# Mutating a minibinder against ModE

The target is the DNA-binding transcriptional regulator ModE from Desulfovibrionaceae.

Target sequence: MLDARSTKNVCGKNNPTMRMHLWFETEGGVLFGLGRLQLLMSVEEHGSLKAAAEALGMSYRGAWGKIKTTEEALGRKLIERASNRRAGYHLTAFGKSIAQCYDKWYREVEAFALSKSHEFLPFPLDQYK

Starting binder sequence: MTRSIYRILVKLREKLRAGDLAGGRNIAKFAFHVVHEGQAPEEEIRKMDAIANPDLTREQLLALVKRRIRESGF

A model of the two together, with the target as the first chain:
């Protein structure tokens, strides 16, 4: 039996990569996904929404809008002004929590998907990094 | 291609020109998430999937990004 995946491999190439993206929606549209996760992580890393947006190539207004849409849908703030520092916006405790929870959930789902693909598919898959 | 995606690709090009492949891949991933979450037209998704390919060398990725920027009309 000819293995079609073997005939597609090029000498020296890595395994195929599994790509996956999961996001949550409400009637109002996207609630949260990997894009918003990356944005919140950028805010945590850079200490302000403006710097976070610039690092990702987003306009400040665009980054603000994505976060506010999620805040409105959840009824909770994800970012807040640093009142004692006069710095820009940083993550609230809830914002840090939701980012951490989504990140852990996504990683575990991804690991499970990879495990199941090896159970059913005739070729190995690498994680999309 | 929207103006917001164009801006992200410009930042990606900056990272690649500076030799920052890891930073560039992070931005490519971000663009990939944005187009999929935004339910962009299938053609834009397909082009972004090509740019988000983790097997590309820095040179290959830069060439694709420069082509996308050149073709965008911005």
């Amino acid at each position: 039996m000819l293995d079609a995946r073997s005939t597609k491999n090029v000498c020296g190439k890595n395994n195929p990569t599994m790509r996956m993206h999961l996001w949550f929606e409400t009637e109002g549209g996207v609630l949260f996904g990997l894009g918003r996760l990356q944005l919140l992580m950028s805010v945590e890393e850079h200490g302000s929404l403006k710097a976070a947006a610039e690092a990702l190539g987003m306009s400040y207004r665009g980054a603000w809008g994505k976060i506010k849409t999620t805040e409105e849908a959840l009824g909770r703030k994800l970012i807040e002004r640093a009142s004692n520092r006069r710095a820009g916006y940083h993550l609230t405790a809830f914002g840090k929590s939701i980012a951490q929870c989504y990140d852990k959930w996504y990683r575990e789902v991804e690991a499970f998907a990879l495990s199941k693909s090896h159970e059913f598919l005739p070729f190995p898959l690498d994680q999309y990094k | 291609m929207t103006r917001s995606i164009y801006r992200i690709l410009v930042k990606l090009r900056e990272k690649l020109r500076a030799g920052d492949l890891a930073g560039g891949r992070n931005i490519a991933k971000f663009a990939f998430h944005v187009v999929h979450e935004g339910q962009a037209p299938e053609e834009e998704i397909r082009k972004m999937d090509a740019i988000a390919n983790p097997d590309l060398t820095r040179e290959q990725l830069l060439a694709l990004v420069k082509r996308r920027i050149r073709e965008s009309g911005f």

Every structure and outcome here comes from prediction rather than measurement.

## 1. What does Ser4 to Leu do?

Binder Ser4, in helix 1, only grazes target Gly57. With leucine, predicted binding is far weaker than for the starting design, which remains the reference, the best design so far. The variant cannot be placed reliably on the target; a greasy side chain may suit this edge poorly.

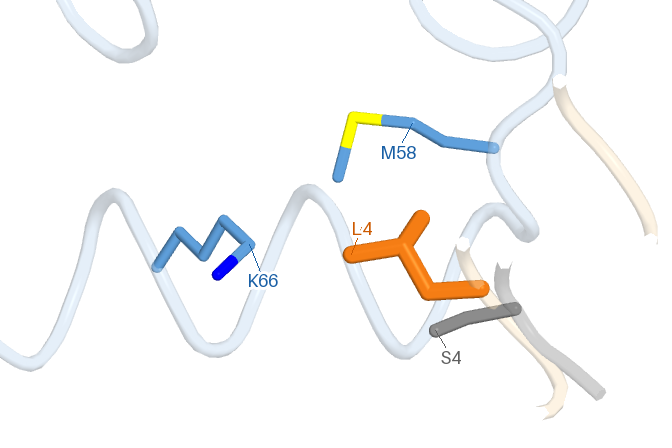
Ser4 to Leu with target Met58 and Lys66, showing the old side chain in gray, the new one in orange and target residues in blue. In every panel, a dashed line is a polar contact in that particular model; the text counts only contacts that most of the models share.

## 2. How does Lys29 to Arg fare?

Binder Lys29, in helix 2, rests against target Tyr128 and Lys129. The mutation is predicted to be very harmful. No dependable complex emerges, but since the charge is preserved, arginine's bulkier tip may be responsible.

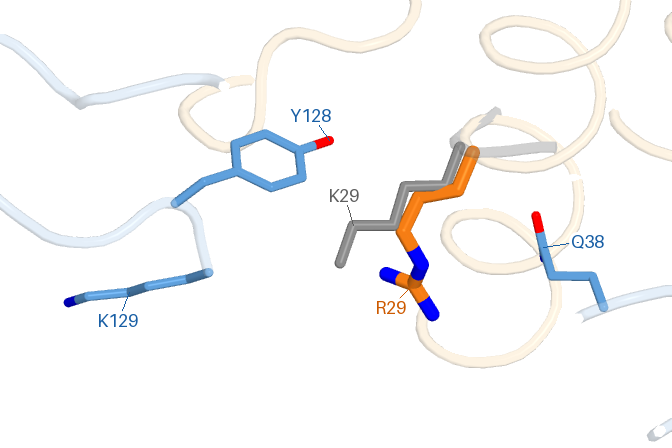
Lys29 to Arg with target Gln38, Tyr128 and Lys129.

## 3. What comes of pairing Lys11 to Arg with Glu37 to Asp?

Binder Lys11, in helix 1, touches target Gly57 and hydrogen-bonds to the backbone of Glu54. Binder Glu37, in helix 2, lies against target Gly33 and His21, hydrogen-bonding to that histidine and the backbone of Leu34 and Gly35. Predicted affinity decreases sharply, and the binding geometry becomes uncertain. Aspartate may be too short for those bonds, though either mutation could be at fault.

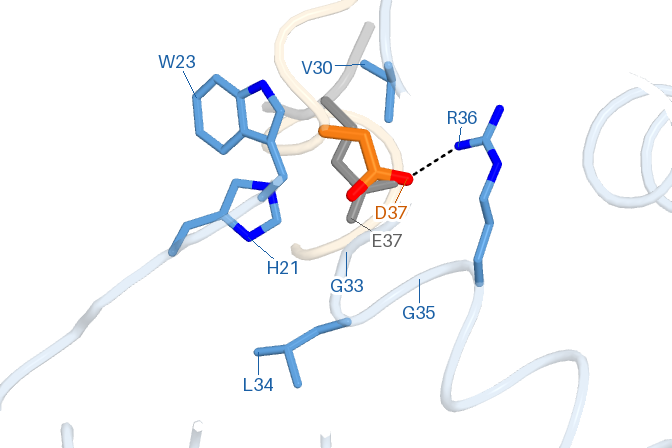
Glu37 to Asp with target His21, Trp23, Gly33, Leu34 and Gly35.

## 4. What is the effect of Phe32 to Arg?

Binder Phe32, in helix 2, leans on target Arg19 and Tyr128. The variant is predicted to bind much more tightly and becomes the reference.

Arg32 keeps only the Tyr128 contact, and the interface shifts. Binder Gln39 meets target Trp23, binder Pro54 meets target Lys129, and the backbone of binder Asp49 hydrogen-bonds to target Tyr128. Meanwhile, binder Ile8 and Lys11 lose their hydrogen bonds to the target backbone, and binder Lys29 leaves Tyr128. A flexible, polar side chain may let the binder settle differently than the rigid ring does.

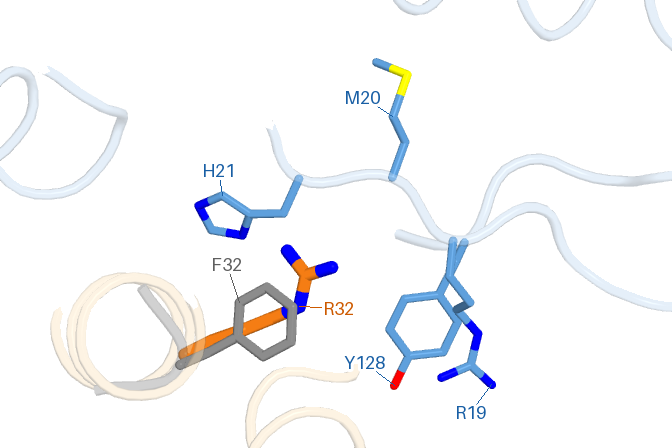
Phe32 to Arg with target Arg19, Met20, His21 and Tyr128.

## 5. What happens with Glu37 to Tyr?

Binder Glu37 now touches target Trp23 and Gly33 and still hydrogen-bonds to the backbone of Leu34 and Gly35. Tyrosine is computed to be strongly unfavorable, with no trustworthy placement. Backbone NH groups at the start of a target helix suit a carboxylate, which a large neutral ring probably cannot replace.

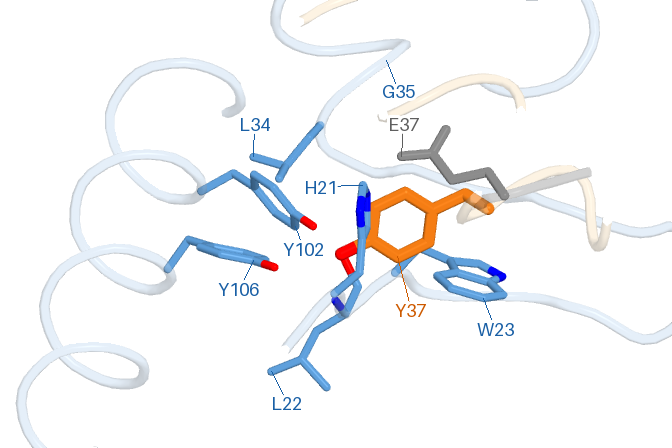
Glu37 to Tyr, overlaid on the reference pose, with target His21, Trp23, Leu34 and Gly35.

## 6. How does Asp55 to Leu compare?

Binder Asp55 sits in a loop and has no persistent target partner. Predicted binding is much weaker with leucine, and the complex is poorly defined. The contacts do not explain this; aspartate may help shape the loop.

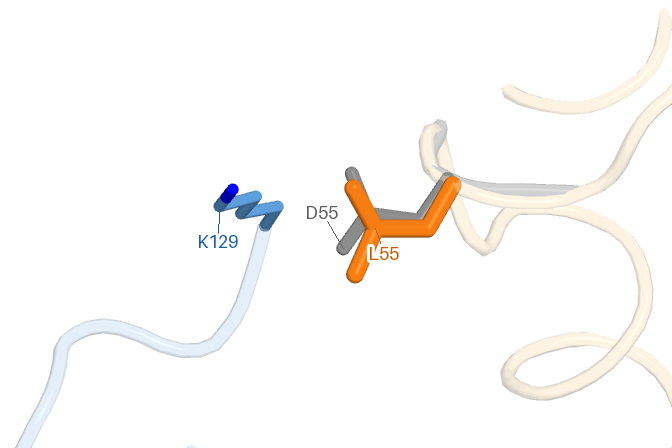
Asp55 to Leu, overlaid on the reference pose, with target Lys129.

## 7. What does Lys29 to Tyr change?

In this reference, binder Lys29 merely brushes target Gln38. Predicted affinity decreases greatly, leaving no reliable structure to inspect. So light a contact explains little, but as in round 2, a bulkier side chain may fit poorly.

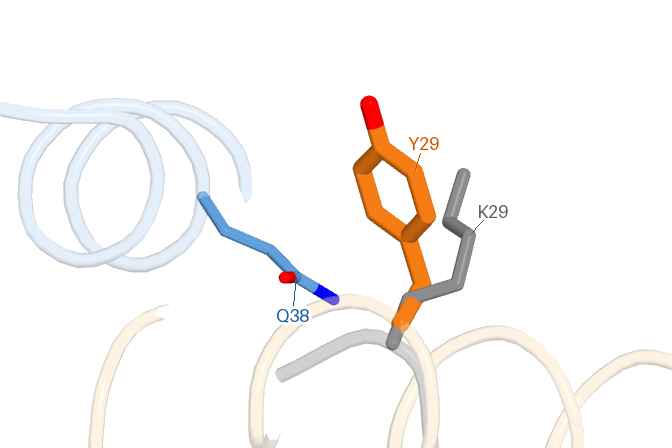
Lys29 to Tyr, overlaid on the reference pose, with target Gln38.

## 8. Where does His36 to Leu lead?

Binder His36, in helix 2, lies against target His21. The mutation is predicted to be harmful. Leucine keeps that contact, but binder Arg32 now sits close to target Arg19. Repulsion between these positive charges, or loss of histidine's polar ring, may account for the cost.

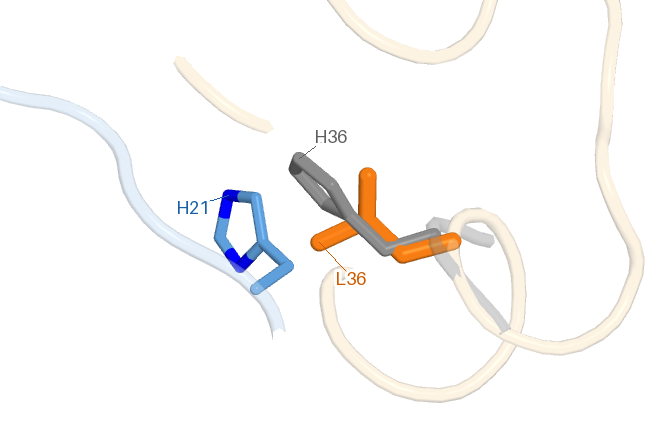
His36 to Leu with target His21.

## 9. How does Val34 to Glu fare?

Binder Val34, in helix 2, makes no lasting contact with the target. Predicted affinity increases, and Glu34 joins Arg32 in the reference. The longer, negative side chain forms a salt bridge with target Lys66, the likely source of the gain.

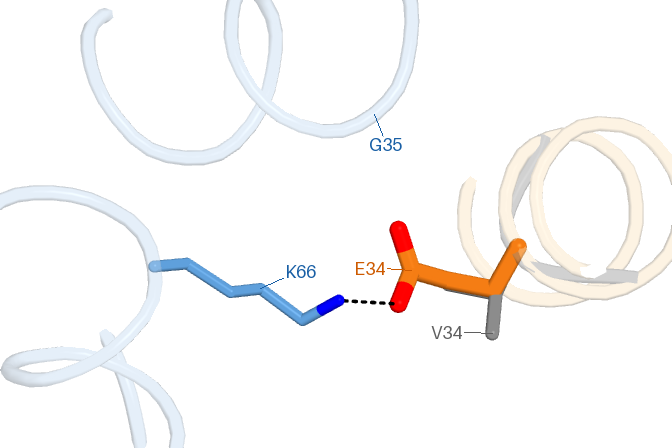
Val34 to Glu with target Gly35 and Lys66.

## 10. What follows from Lys11 to Met?

Binder Lys11 rests against target Glu54 and Gly57. The variant is predicted to bind far more weakly, and its position on the target is unclear. Methionine has similar reach but no charge, so it plausibly forfeits an attraction to Glu54.

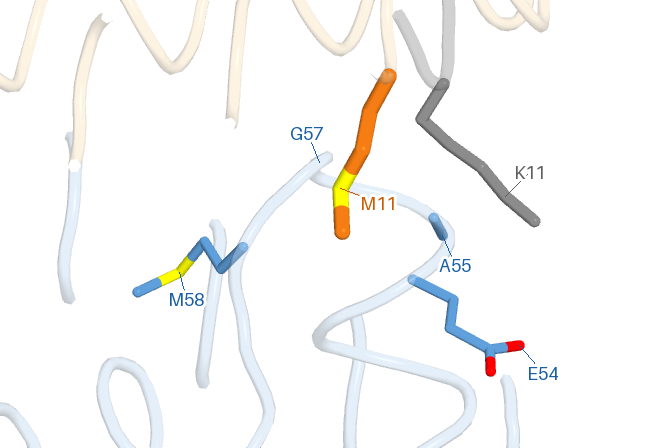
Lys11 to Met with target Glu54, Ala55, Gly57 and Met58.

## 11. What does Ser4 to Glu do?

Binder Ser4 has no consistent target contact in this reference. The mutation is predicted to be harmless but offers no clear gain, so the reference stays. Glu4 forms a salt bridge with target Lys66, which may add little because binder Glu34 already pairs with that lysine.

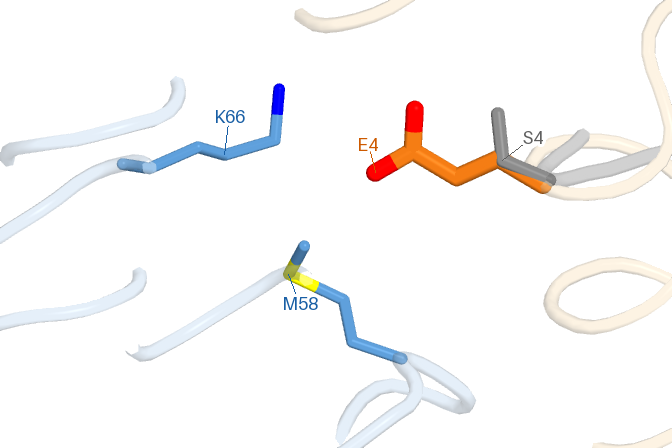
Ser4 to Glu with target Met58 and Lys66.

## 12. What is the effect of Pro54 to Val?

Binder Pro54, in a loop, touches target Lys129. Valine is computed to be highly unfavorable, and no convincing bound arrangement appears. Proline's ring restricts the backbone and may hold the loop in a shape that fits the target.

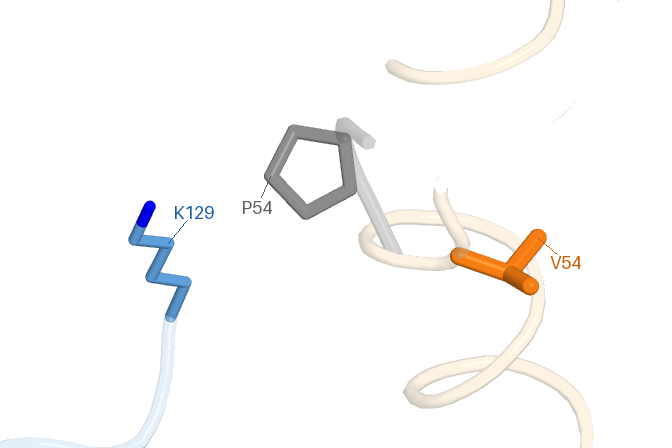
Pro54 to Val, overlaid on the reference pose, with target Lys129.

## 13. How does Phe30 to Trp compare?

Binder Phe30, in helix 2, nestles among target Gly35, Gln38, Leu56 and Met58, with its backbone hydrogen-bonded to Gln38. Predicted binding is weaker with tryptophan.

The larger ring keeps these contacts and reaches target Lys66. Binder Asn26, Ile27 and Lys29 gain contacts too, but binder Arg7 and Ile8 lose target Gly57, and Arg7 also loses target Ser59. The extra bulk may seat helix 2 at the expense of helix 1.

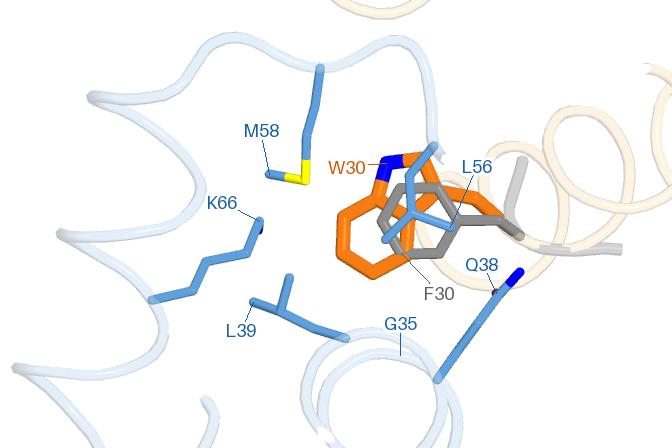
Phe30 to Trp with target Gly35, Gln38, Leu56, Met58 and Lys66.

## 14. What happens with His33 to Met?

Binder His33, in helix 2, lies against target Leu34 and Gly35 and hydrogen-bonds to Gln38. Predicted affinity decreases steeply. Methionine touches target His21 and Leu34 but lacks that bond. The backbone of binder Phe30 also loses its bond to Gln38, while binder Arg7 and Gln39 part from target Gly57 and Trp23, respectively. Histidine's polar ring probably helps align the wider interface.

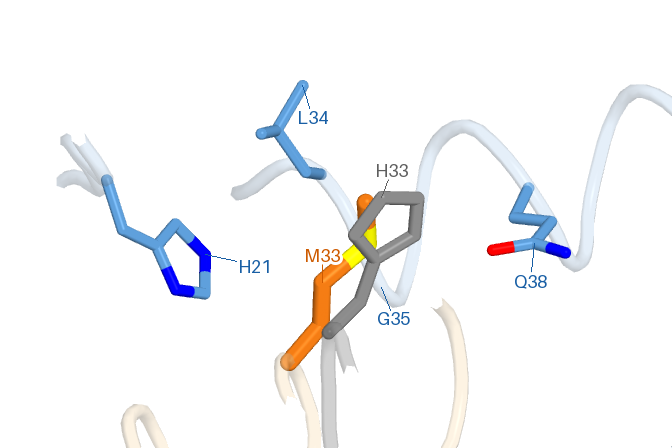
His33 to Met with target His21, Leu34, Gly35 and Gln38.

## 15. What comes of combining Ser4 to Glu with Arg7 to Asp?

In binder helix 1, Ser4 has no regular partner, while Arg7 runs along target Gly57, Met58 and Ser59. The pair is predicted to be helpful, and both mutations enter the reference.

Glu4 again bridges to target Lys66, Asp7 only skims Gly57, and binder Asp49 loses its backbone bond to target Tyr128. Since Glu4 alone is neutral in round 11, the gain appears to need Asp7, by itself or together with Glu4. A more negative helix may better complement the area around Lys66, though Asp7's own contacts offer no explanation.

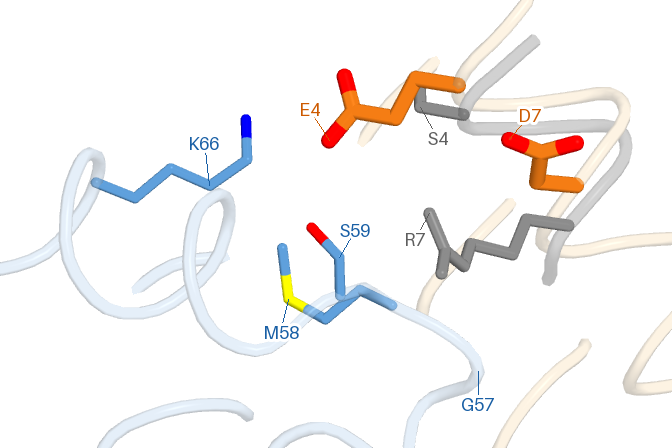
Ser4 to Glu and Arg7 to Asp with target Gly57, Met58, Ser59 and Lys66.

## 16. What does Asp55 to Glu change?

Binder Asp55 now forms a salt bridge with target Lys129. Predicted binding is essentially unchanged, and the reference keeps aspartate. Glu55 has no stable target contact, so the bridge seems dispensable. Taken with round 6, this suggests that an acidic or polar loop residue matters more than the specific pairing.

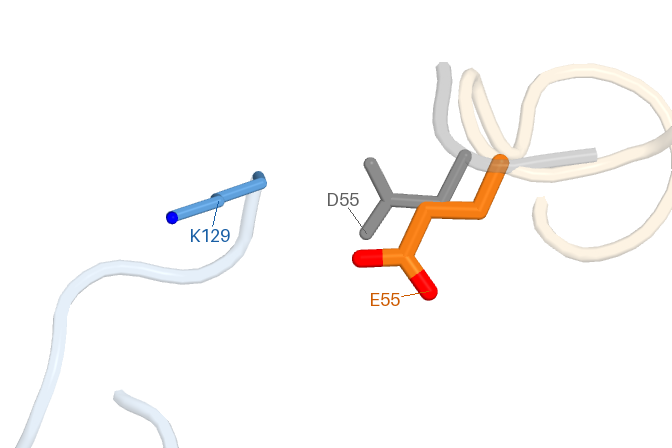
Asp55 to Glu with target Lys129.

## 17. How do Glu34 to Thr and Glu37 to Asn fare together?

Binder Glu34 pairs with target Lys66. Binder Glu37 touches target Trp23 and Gly33 and hydrogen-bonds to His21 and the backbone of Leu34 and Gly35. The combination is computed to be very unfavorable, so the reference stands.

Thr34 loses the salt bridge, and Asn37 makes only glancing contacts. Binder Gln39 leaves target Trp23, although binder Asp49 regains its bond to target Tyr128. Removing both carboxylates probably explains the drop, but their shares cannot be separated.

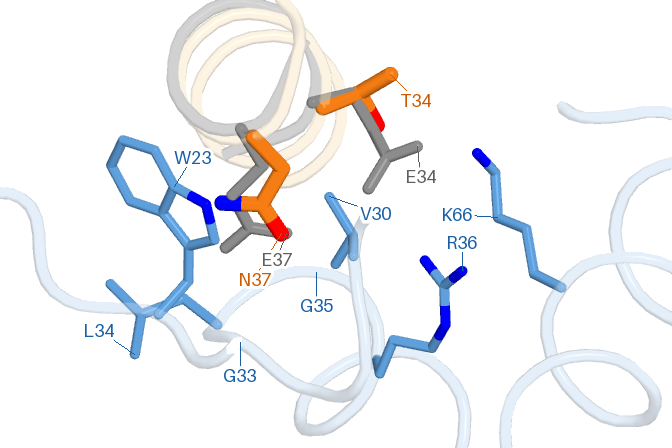
Glu34 to Thr and Glu37 to Asn with target Trp23, Gly33, Leu34, Gly35 and Lys66.

## Which design ranks highest?

The round 15 design is best overall and is predicted to bind far more tightly than the start, with a confidently modelled interface. It carries Ser4 to Glu, Arg7 to Asp, Phe32 to Arg and Val34 to Glu.

Final binder sequence: MTREIYDILVKLREKLRAGDLAGGRNIAKFARHEVHEGQAPEEEIRKMDAIANPDLTREQLLALVKRRIRESGF

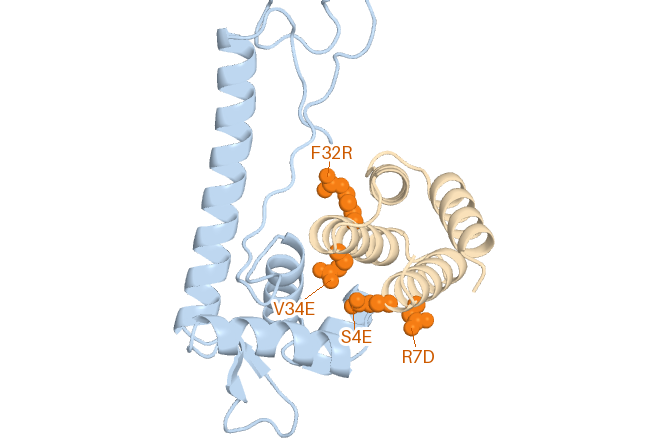
The final complex, with the target pale blue, the binder pale orange and side chains that differ from the start as orange spheres.

## What does this target want from a binder?

The predictions favor an interface carried by binder helix 2. Phe30 supplies a moderately sized aromatic ring for target Leu56 and Met58, and His33 a hydrogen bond to target Gln38. Binder His36 offers a polar ring to target His21, while binder Glu37 extends a carboxylate to the backbone of target Leu34 and Gly35. At binder position 32, arginine is preferred to phenylalanine.

Around this core, they favor complementary charges: binder Glu34 for target Lys66, acidic residues together at binder positions 4 and 7, and binder Lys11 for target Glu54. The binder loop beside target Lys129 does best with Pro54 followed by an acidic residue.

They disfavor bulkier residues at binder positions 29 and 30, and the hydrophobic replacements tried at 4, 11, 33, 36, 54 and 55. Every variant lacking Glu37 is predicted to bind far more weakly, although only tyrosine is tested there alone.